Edits to a minibinder for an archaeal winged helix-turn-helix regulator

The target is a winged helix-turn-helix transcriptional regulator from Candidatus Aenigmatarchaeota archaeon, possibly one domain of the full protein.

Target sequence: MEGREKEIILELLSKEKGGLTIQEISRLGKMSRFTATIYIHELLGEGKVVERKIGAYRLFKLKEKKS

The starting binder, 92 residues long: DEIERALRNAKNPSRRQLREMLREMRRFVRRQAARLDPASAYIIENLYEDLSEIFHEAAQGGADPQDLLDMLRIIYPAPLRLIRILRKREQQ

Predicted structure:
């Protein structure tokens, strides 16, 4: 079950290269804000996701090593 | 563990008691994160802050104490699990 939510988040982020907020991840992934918050931070800790801050907004996107 | 026992045994807690538990949980999580790299510790702090914000919004919105207690039961184990993930990554 835990792996499924992380897969959903990763799939959402792959489609939205500009990133998503936790609220958008919760809505699009059909999971609670708690669940989205927990798993996005786990993905950050695993090095699969990075955070981008734009003013008050916090966007999460897939980590890219191509540049 | 004193916090885990308090969460399990709580009956009819006041909002003040629930806020106190949240503060105690933060202190414990910070102690558990003390040996992490600063970048990893920052991730733990952000997780806890984000979960606490959800708790405070519910409390301000009039959520009853039992719902708030159930939220604490979700909030407490999550940063501890993330600490274990981060420790494993640092050992590589």
């Amino acid at each position: 079950m835990e792996g499924r939510e992380k897969e959903i988040i990763l799939e959402l982020l792959s489609k939205e290269k500009g990133g998503l907020t936790i609220q958008e991840i919760s809505r699009l992934g059909k999971m609670s804000r708690f669940t989205a918050t927990i798993y996005i931070h786990e993905l950050l800790g695993e090095g699969k996701v990075v955070e981008r801050k734009i003013g008050a907004y916090r966007l999460f996107k897939l980590k890219e090593k191509k540049s | 563990d004193e916090i885990e026992r308090a969460l399990r045994n709580a009956k009819n807690p006041s909002r003040r008691q629930l806020r106190e538990m949240l503060r105690e949980m933060r202190r414990f999580v910070r102690r558990q994160a003390a040996r992490l790299d600063p970048a990893s510790a920052y991730i733990i702090e952000n997780l806890y802050e984000d979960l606490s914000e959800i708790f405070h919004e519910a409390a301000q919105g009039g959520a009853d104490p039992q719902d708030l207690l159930d939220m604490l039961r979700i909030i407490y184990p999550a940063p501890l699990r993330l600490i274990r993930i981060l420790r494993k990554r640092e050992q590589q």

The site centres on a target helix bearing Arg33, Phe34, Thr37, Ile38, His41 and Glu42, with strand residues Glu51, Lys53 and Arg58 alongside. The binder meets it with helices 3 and 4. All structures here are predicted, and the binding outcomes are computed from them, not measured. Each mutant edits the baseline, the best binder so far, and is compared with it.

1. Problem: Binder Leu51, in helix 3, packs against target Phe34, Thr37 and Ile38. Should L51F be avoided? Solution: Yes, predicted binding drops sharply. No reliable complex emerges, perhaps because the rigid ring cannot fit where leucine does.

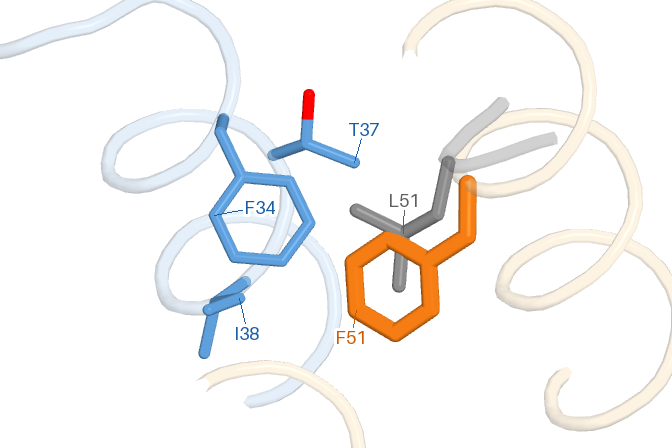
L51F beside target Phe34, Thr37 and Ile38, with the old side chain gray, the new one orange and target residues blue. Each close-up shows one of several predicted models, with close polar atoms joined by dashes; the text counts only contacts that most of the models share.

2. Problem: Binder Ile54, in helix 3, rests on target Arg33 and Phe34. How does I54V stack up against the baseline? Solution: Behind it in predicted binding. Valine keeps both partners but, being one carbon smaller, probably covers them less well.

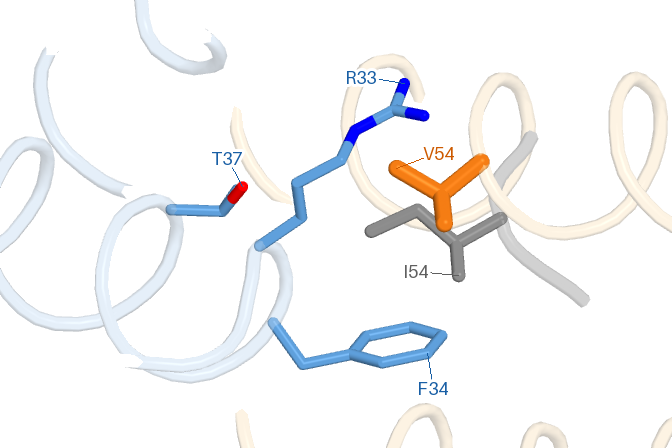
I54V with target Arg33, Phe34 and Thr37.

3. Problem: L51T changes the leucine on target Phe34, Thr37 and Ile38, while L82M changes a helix 4 leucine on target His41 and Glu42. Is the pair affinity-enhancing, affinity-reducing or neutral? Solution: Strongly affinity-reducing, by prediction, with no dependable pose. Small, polar threonine may suit the greasy patch poorly, though methionine could share the blame.

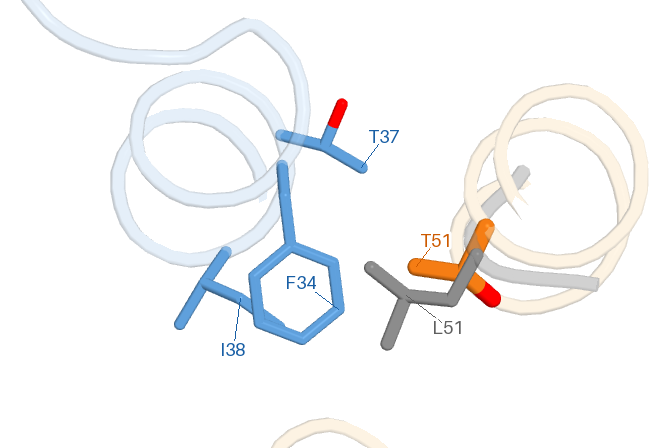
L51T with target Phe34, Thr37 and Ile38.

4. Problem: Binder Leu47, in helix 3, lies against target Thr37 and His41. Is L47Y bad news for binding? Solution: Yes, very bad news in the model, which cannot place the binder with confidence. Tyrosine is probably too bulky between the helices.

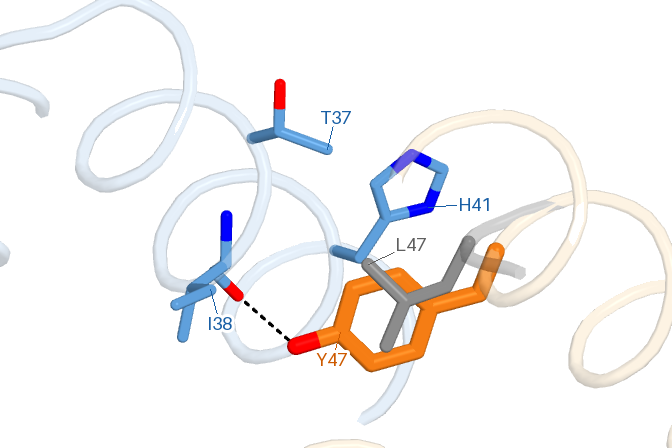
L47Y with target Thr37, Ile38 and His41.

5. Problem: Binder Ala78, in helix 4, touches target Ile38. Should A78F be avoided? Solution: Yes, predicted binding falls. The pose becomes uncertain, suggesting that a ring overfills the space alanine occupies.

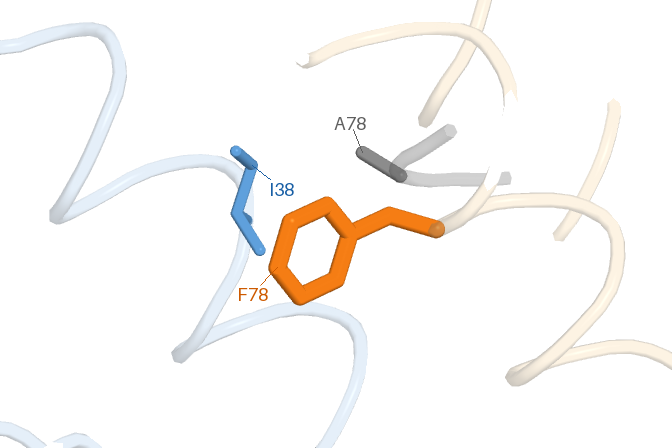
A78F with target Ile38.

6. Problem: L51W and L82Y put aromatics in place of two leucines, one on target Phe34, Thr37 and Ile38, the other on target His41 and Glu42. How does the mutant compare with the baseline? Solution: Far behind in predicted binding, with no convincing complex. Either ring might crowd the interface, and tryptophan's bulk recalls L51F.

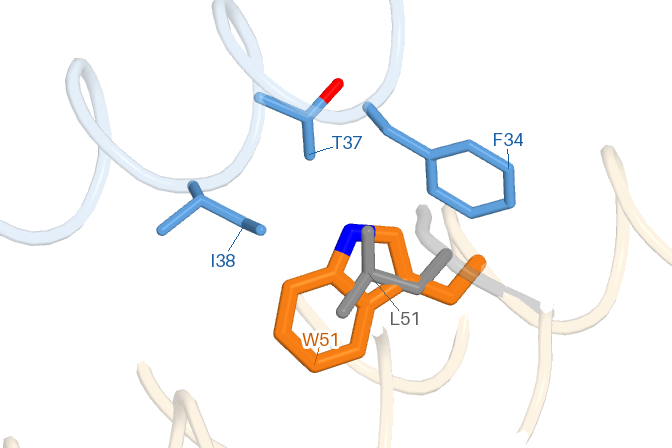
L51W, laid onto the earlier design's pose, with target Phe34, Thr37 and Ile38.

7. Problem: Binder Tyr42, in helix 3, grazes target Lys53, and binder Leu82 packs on target His41 and Glu42. How would you categorise Y42R with L82M? Solution: Strongly affinity-reducing, as modelled, and the placement is unreliable. Arginine may be repelled by Lys53, but methionine's effect cannot be separated out.

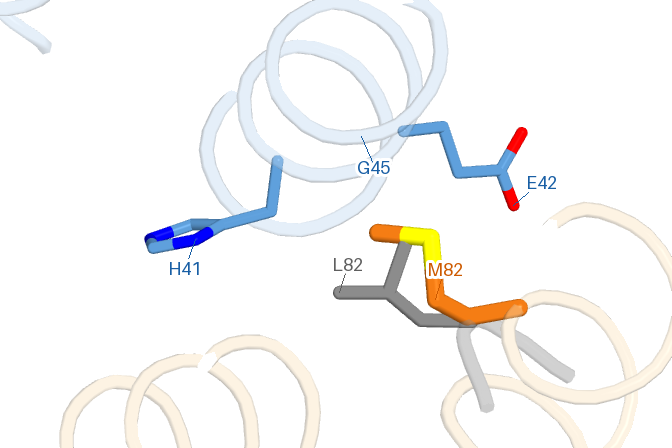
L82M with target His41, Glu42 and Gly45.

8. Problem: Binder Lys11, in a loop, has no steady target contact. Binder Asp50, in helix 3, packs on and hydrogen-bonds to target His41 and forms a salt bridge with target Arg58. Is K11R with D50E bad news? Solution: No, predicted binding improves, and both edits enter the baseline. Arg11 makes no lasting contact either. Glu50 keeps the salt bridge but leaves His41, while binder Asn46 now packs on Arg58. That packing may help, though neither edit can be credited alone.

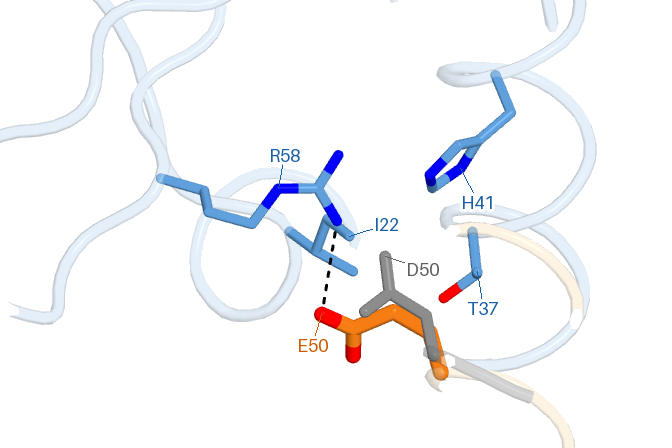
D50E with target Ile22, Thr37, His41 and Arg58.

9. Problem: Binder Glu50 and Glu57, both in helix 3, form salt bridges with target Arg58 and Arg33 respectively. Should E50Q with E57F be avoided? Solution: Yes, computed binding weakens. Gln50 only brushes target Ile22, Thr37, His41 and Arg58, and Phe57 finds no stable partner. Losing both charge pairs is the likely cause, in unknown shares.

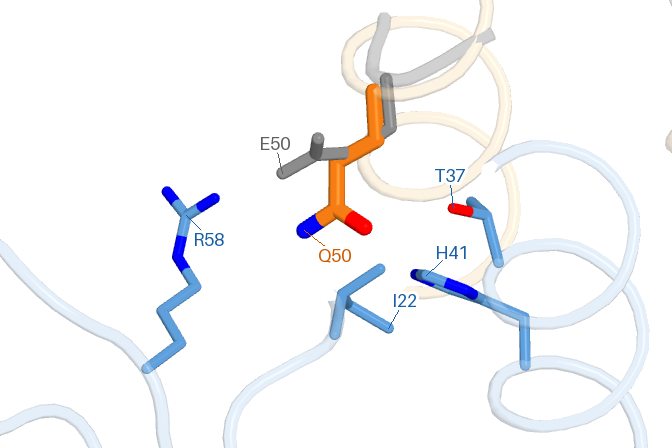
E50Q with target Ile22, Thr37, His41 and Arg58.

10. Problem: A78M lengthens the binder alanine that touches target Ile38. How does it stack up against the baseline? Solution: Far behind in predicted binding, without a trustworthy pose. Flexible methionine fares poorly just as rigid phenylalanine does, which points to a lack of room.

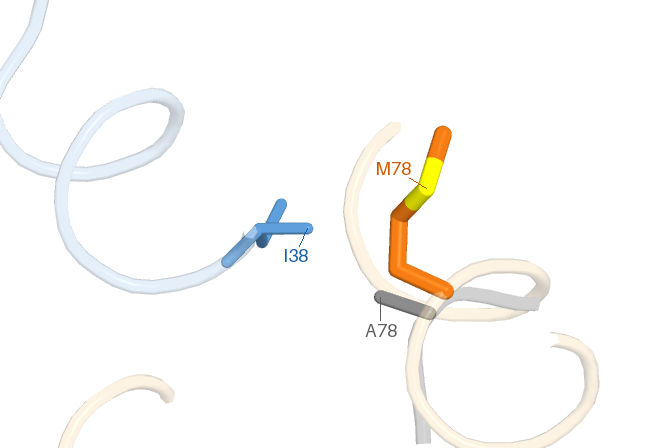
A78M with target Ile38.

11. Problem: I54V, now made in the updated baseline, trims the isoleucine on target Arg33 and Phe34. Which category fits? Solution: Affinity-reducing again, by prediction. Valine retains both contacts, and binder Ile74 picks up packing on Phe34, but this apparently does not make up for the smaller side chain.

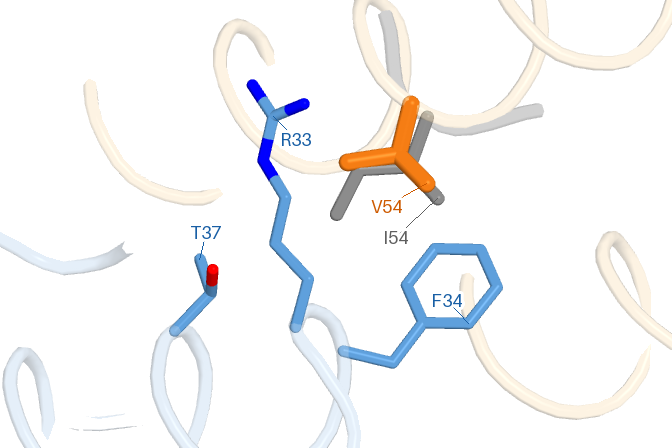
I54V with target Arg33, Phe34 and Thr37.

12. Problem: Binder Asn46, in helix 3, packs on target Arg58. Is N46S bad news for binding? Solution: No, the prediction is good news, and the edit is kept. Ser46 only skims target His41 and Arg58, but binder Tyr42 gains a hydrogen bond to target Glu51, and binder Leu47 reaches target Ile38. The smaller residue may let helix 3 settle closer.

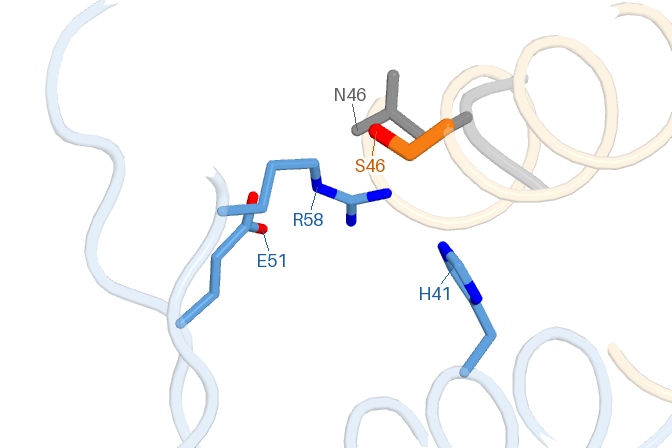
N46S with target His41, Glu51 and Arg58.

13. Problem: Binder Asp67, in helix 4, has no steady contact with the target. Should D67R be avoided? Solution: No, it boosts predicted binding and joins the baseline. Arg67 also stays clear of the target. Binder Arg81 is no longer near the like-charged target Lys6, but loses its packing on target Glu42. Reduced repulsion might help, though the contacts do not really explain the gain.

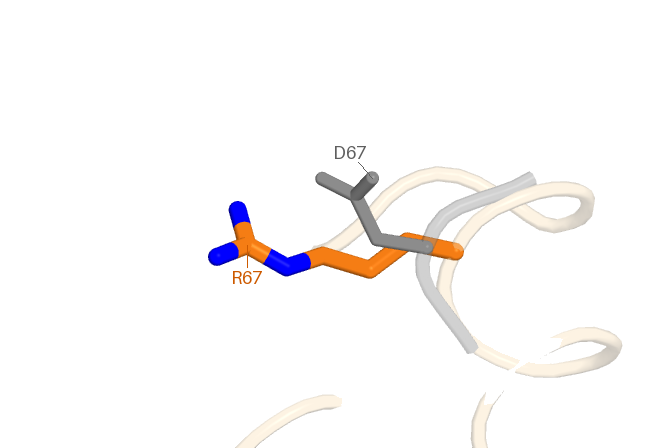
D67R, with no target residue close enough to be drawn.

14. Problem: Binder Leu51 packs on target Phe34, Thr37 and Ile38, and binder Arg81, in helix 4, forms a salt bridge with target Glu42. How does L51V with R81Y compare with the baseline? Solution: Behind it in modelled binding. Val51 holds Phe34 and Thr37 but misses Ile38, Tyr81 only grazes Glu42, and binder Glu50 loses packing on target Ile22. Both the shorter reach and the missing charge could contribute.

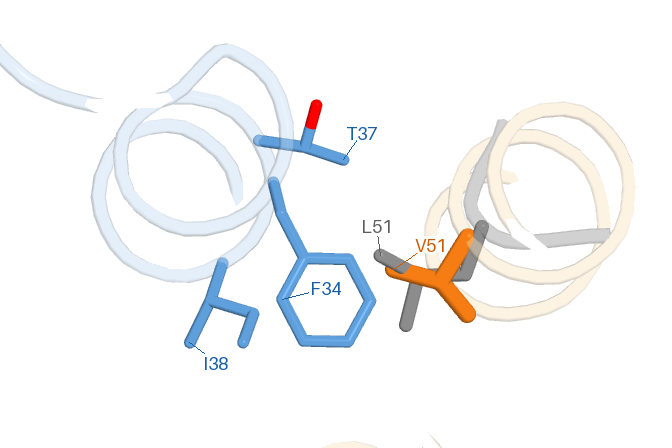
L51V with target Phe34, Thr37 and Ile38.

15. Problem: I54K puts a positive charge where binder Ile54 packs on target Arg33 and Phe34. How would you categorise it? Solution: Strongly affinity-reducing, by prediction, with no credible pose. Lysine probably gives up isoleucine's snug hydrophobic fit and repels Arg33 too.

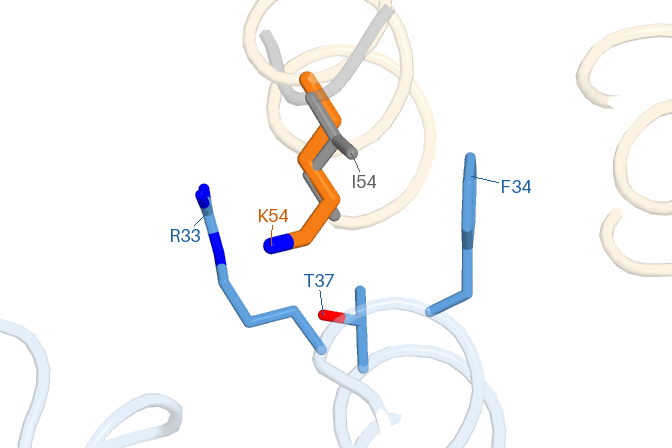
I54K, laid onto the earlier design's pose, with target Arg33 and Phe34.

16. Problem: Binder Glu50 now packs on target Ile22 and Thr37 and pairs with target Arg58, while binder Pro79, in helix 4, has no steady target contact. Is E50D with P79H bad news? Solution: No, predicted binding rises, and both edits are kept. Asp50 retains Arg58 and Thr37 and trades Ile22 for His41, while His79 finds no lasting partner. Binder Ser46 gains a hydrogen bond to target His41, and binder Leu47 loses target Ile38. The His41 contacts may help, as may removing a proline from a helix; the two effects are not separated.

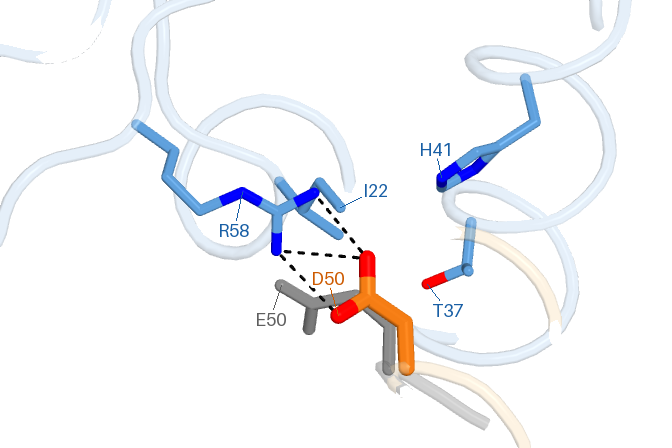
E50D with target Ile22, Thr37, His41 and Arg58.

17. Problem: Binder Tyr42 now packs on and hydrogen-bonds to target Glu51 and Lys53, and binder Leu51 sits on target Phe34, Thr37 and Ile38. Should Y42L with L51P be avoided? Solution: Yes, predicted binding drops steeply, and no reliable complex forms. Leucine cannot make tyrosine's side-chain hydrogen bonds, and proline may distort helix 3; either could be responsible.

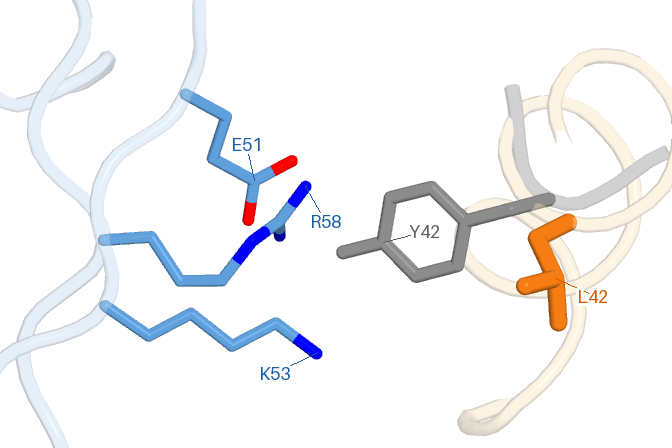
Y42L, laid onto the earlier design's pose, with target Glu51, Lys53 and Arg58.

The best design is mutant 16, which has a confidently modelled interface and is predicted to bind far better than the start. It carries K11R, N46S, D67R and P79H, with position 50 back at aspartate.

Final sequence: DEIERALRNARNPSRRQLREMLREMRRFVRRQAARLDPASAYIIESLYEDLSEIFHEAAQGGADPQRLLDMLRIIYPAHLRLIRILRKREQQ

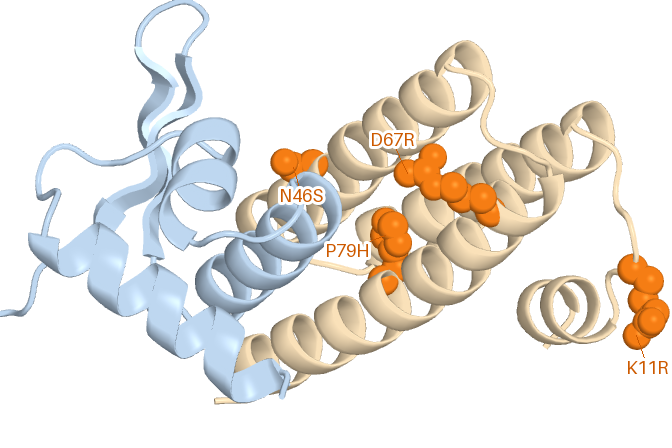
The final complex, with the target pale blue, the binder pale orange and side chains that differ from the start as orange spheres.

For this target, the predictions favor a closely fitted aliphatic core. Binder Leu47, Leu51 and Ile54 cover the target helix from Arg33 to His41, Met71, Ile74 and Ile75 surround target Phe34, and small Ala78 meets target Ile38. Binder Ile43, Leu82, Ile85 and Leu86 extend the packing from target His41 to Glu46.

Around that core, the favored design matches charges: binder Asp50 with target Arg58, binder Glu57 with target Arg33, and binder Arg81 with target Glu42. Either acid keeps the salt bridge at position 50. Hydrogen bonds run from binder Ser46 to target His41 and Arg58, from binder Tyr42 to target Glu51 and Lys53, and from binder Arg89 to the backbone of target Leu44 and Gly45.

The predictions argue against aromatics at binder positions 47 and 51, large side chains at 78, and valine or lysine at 54. They also disfavor shrinking Leu51, replacing Tyr42 or Leu82, and removing the salt bridges, though that evidence comes only from paired edits.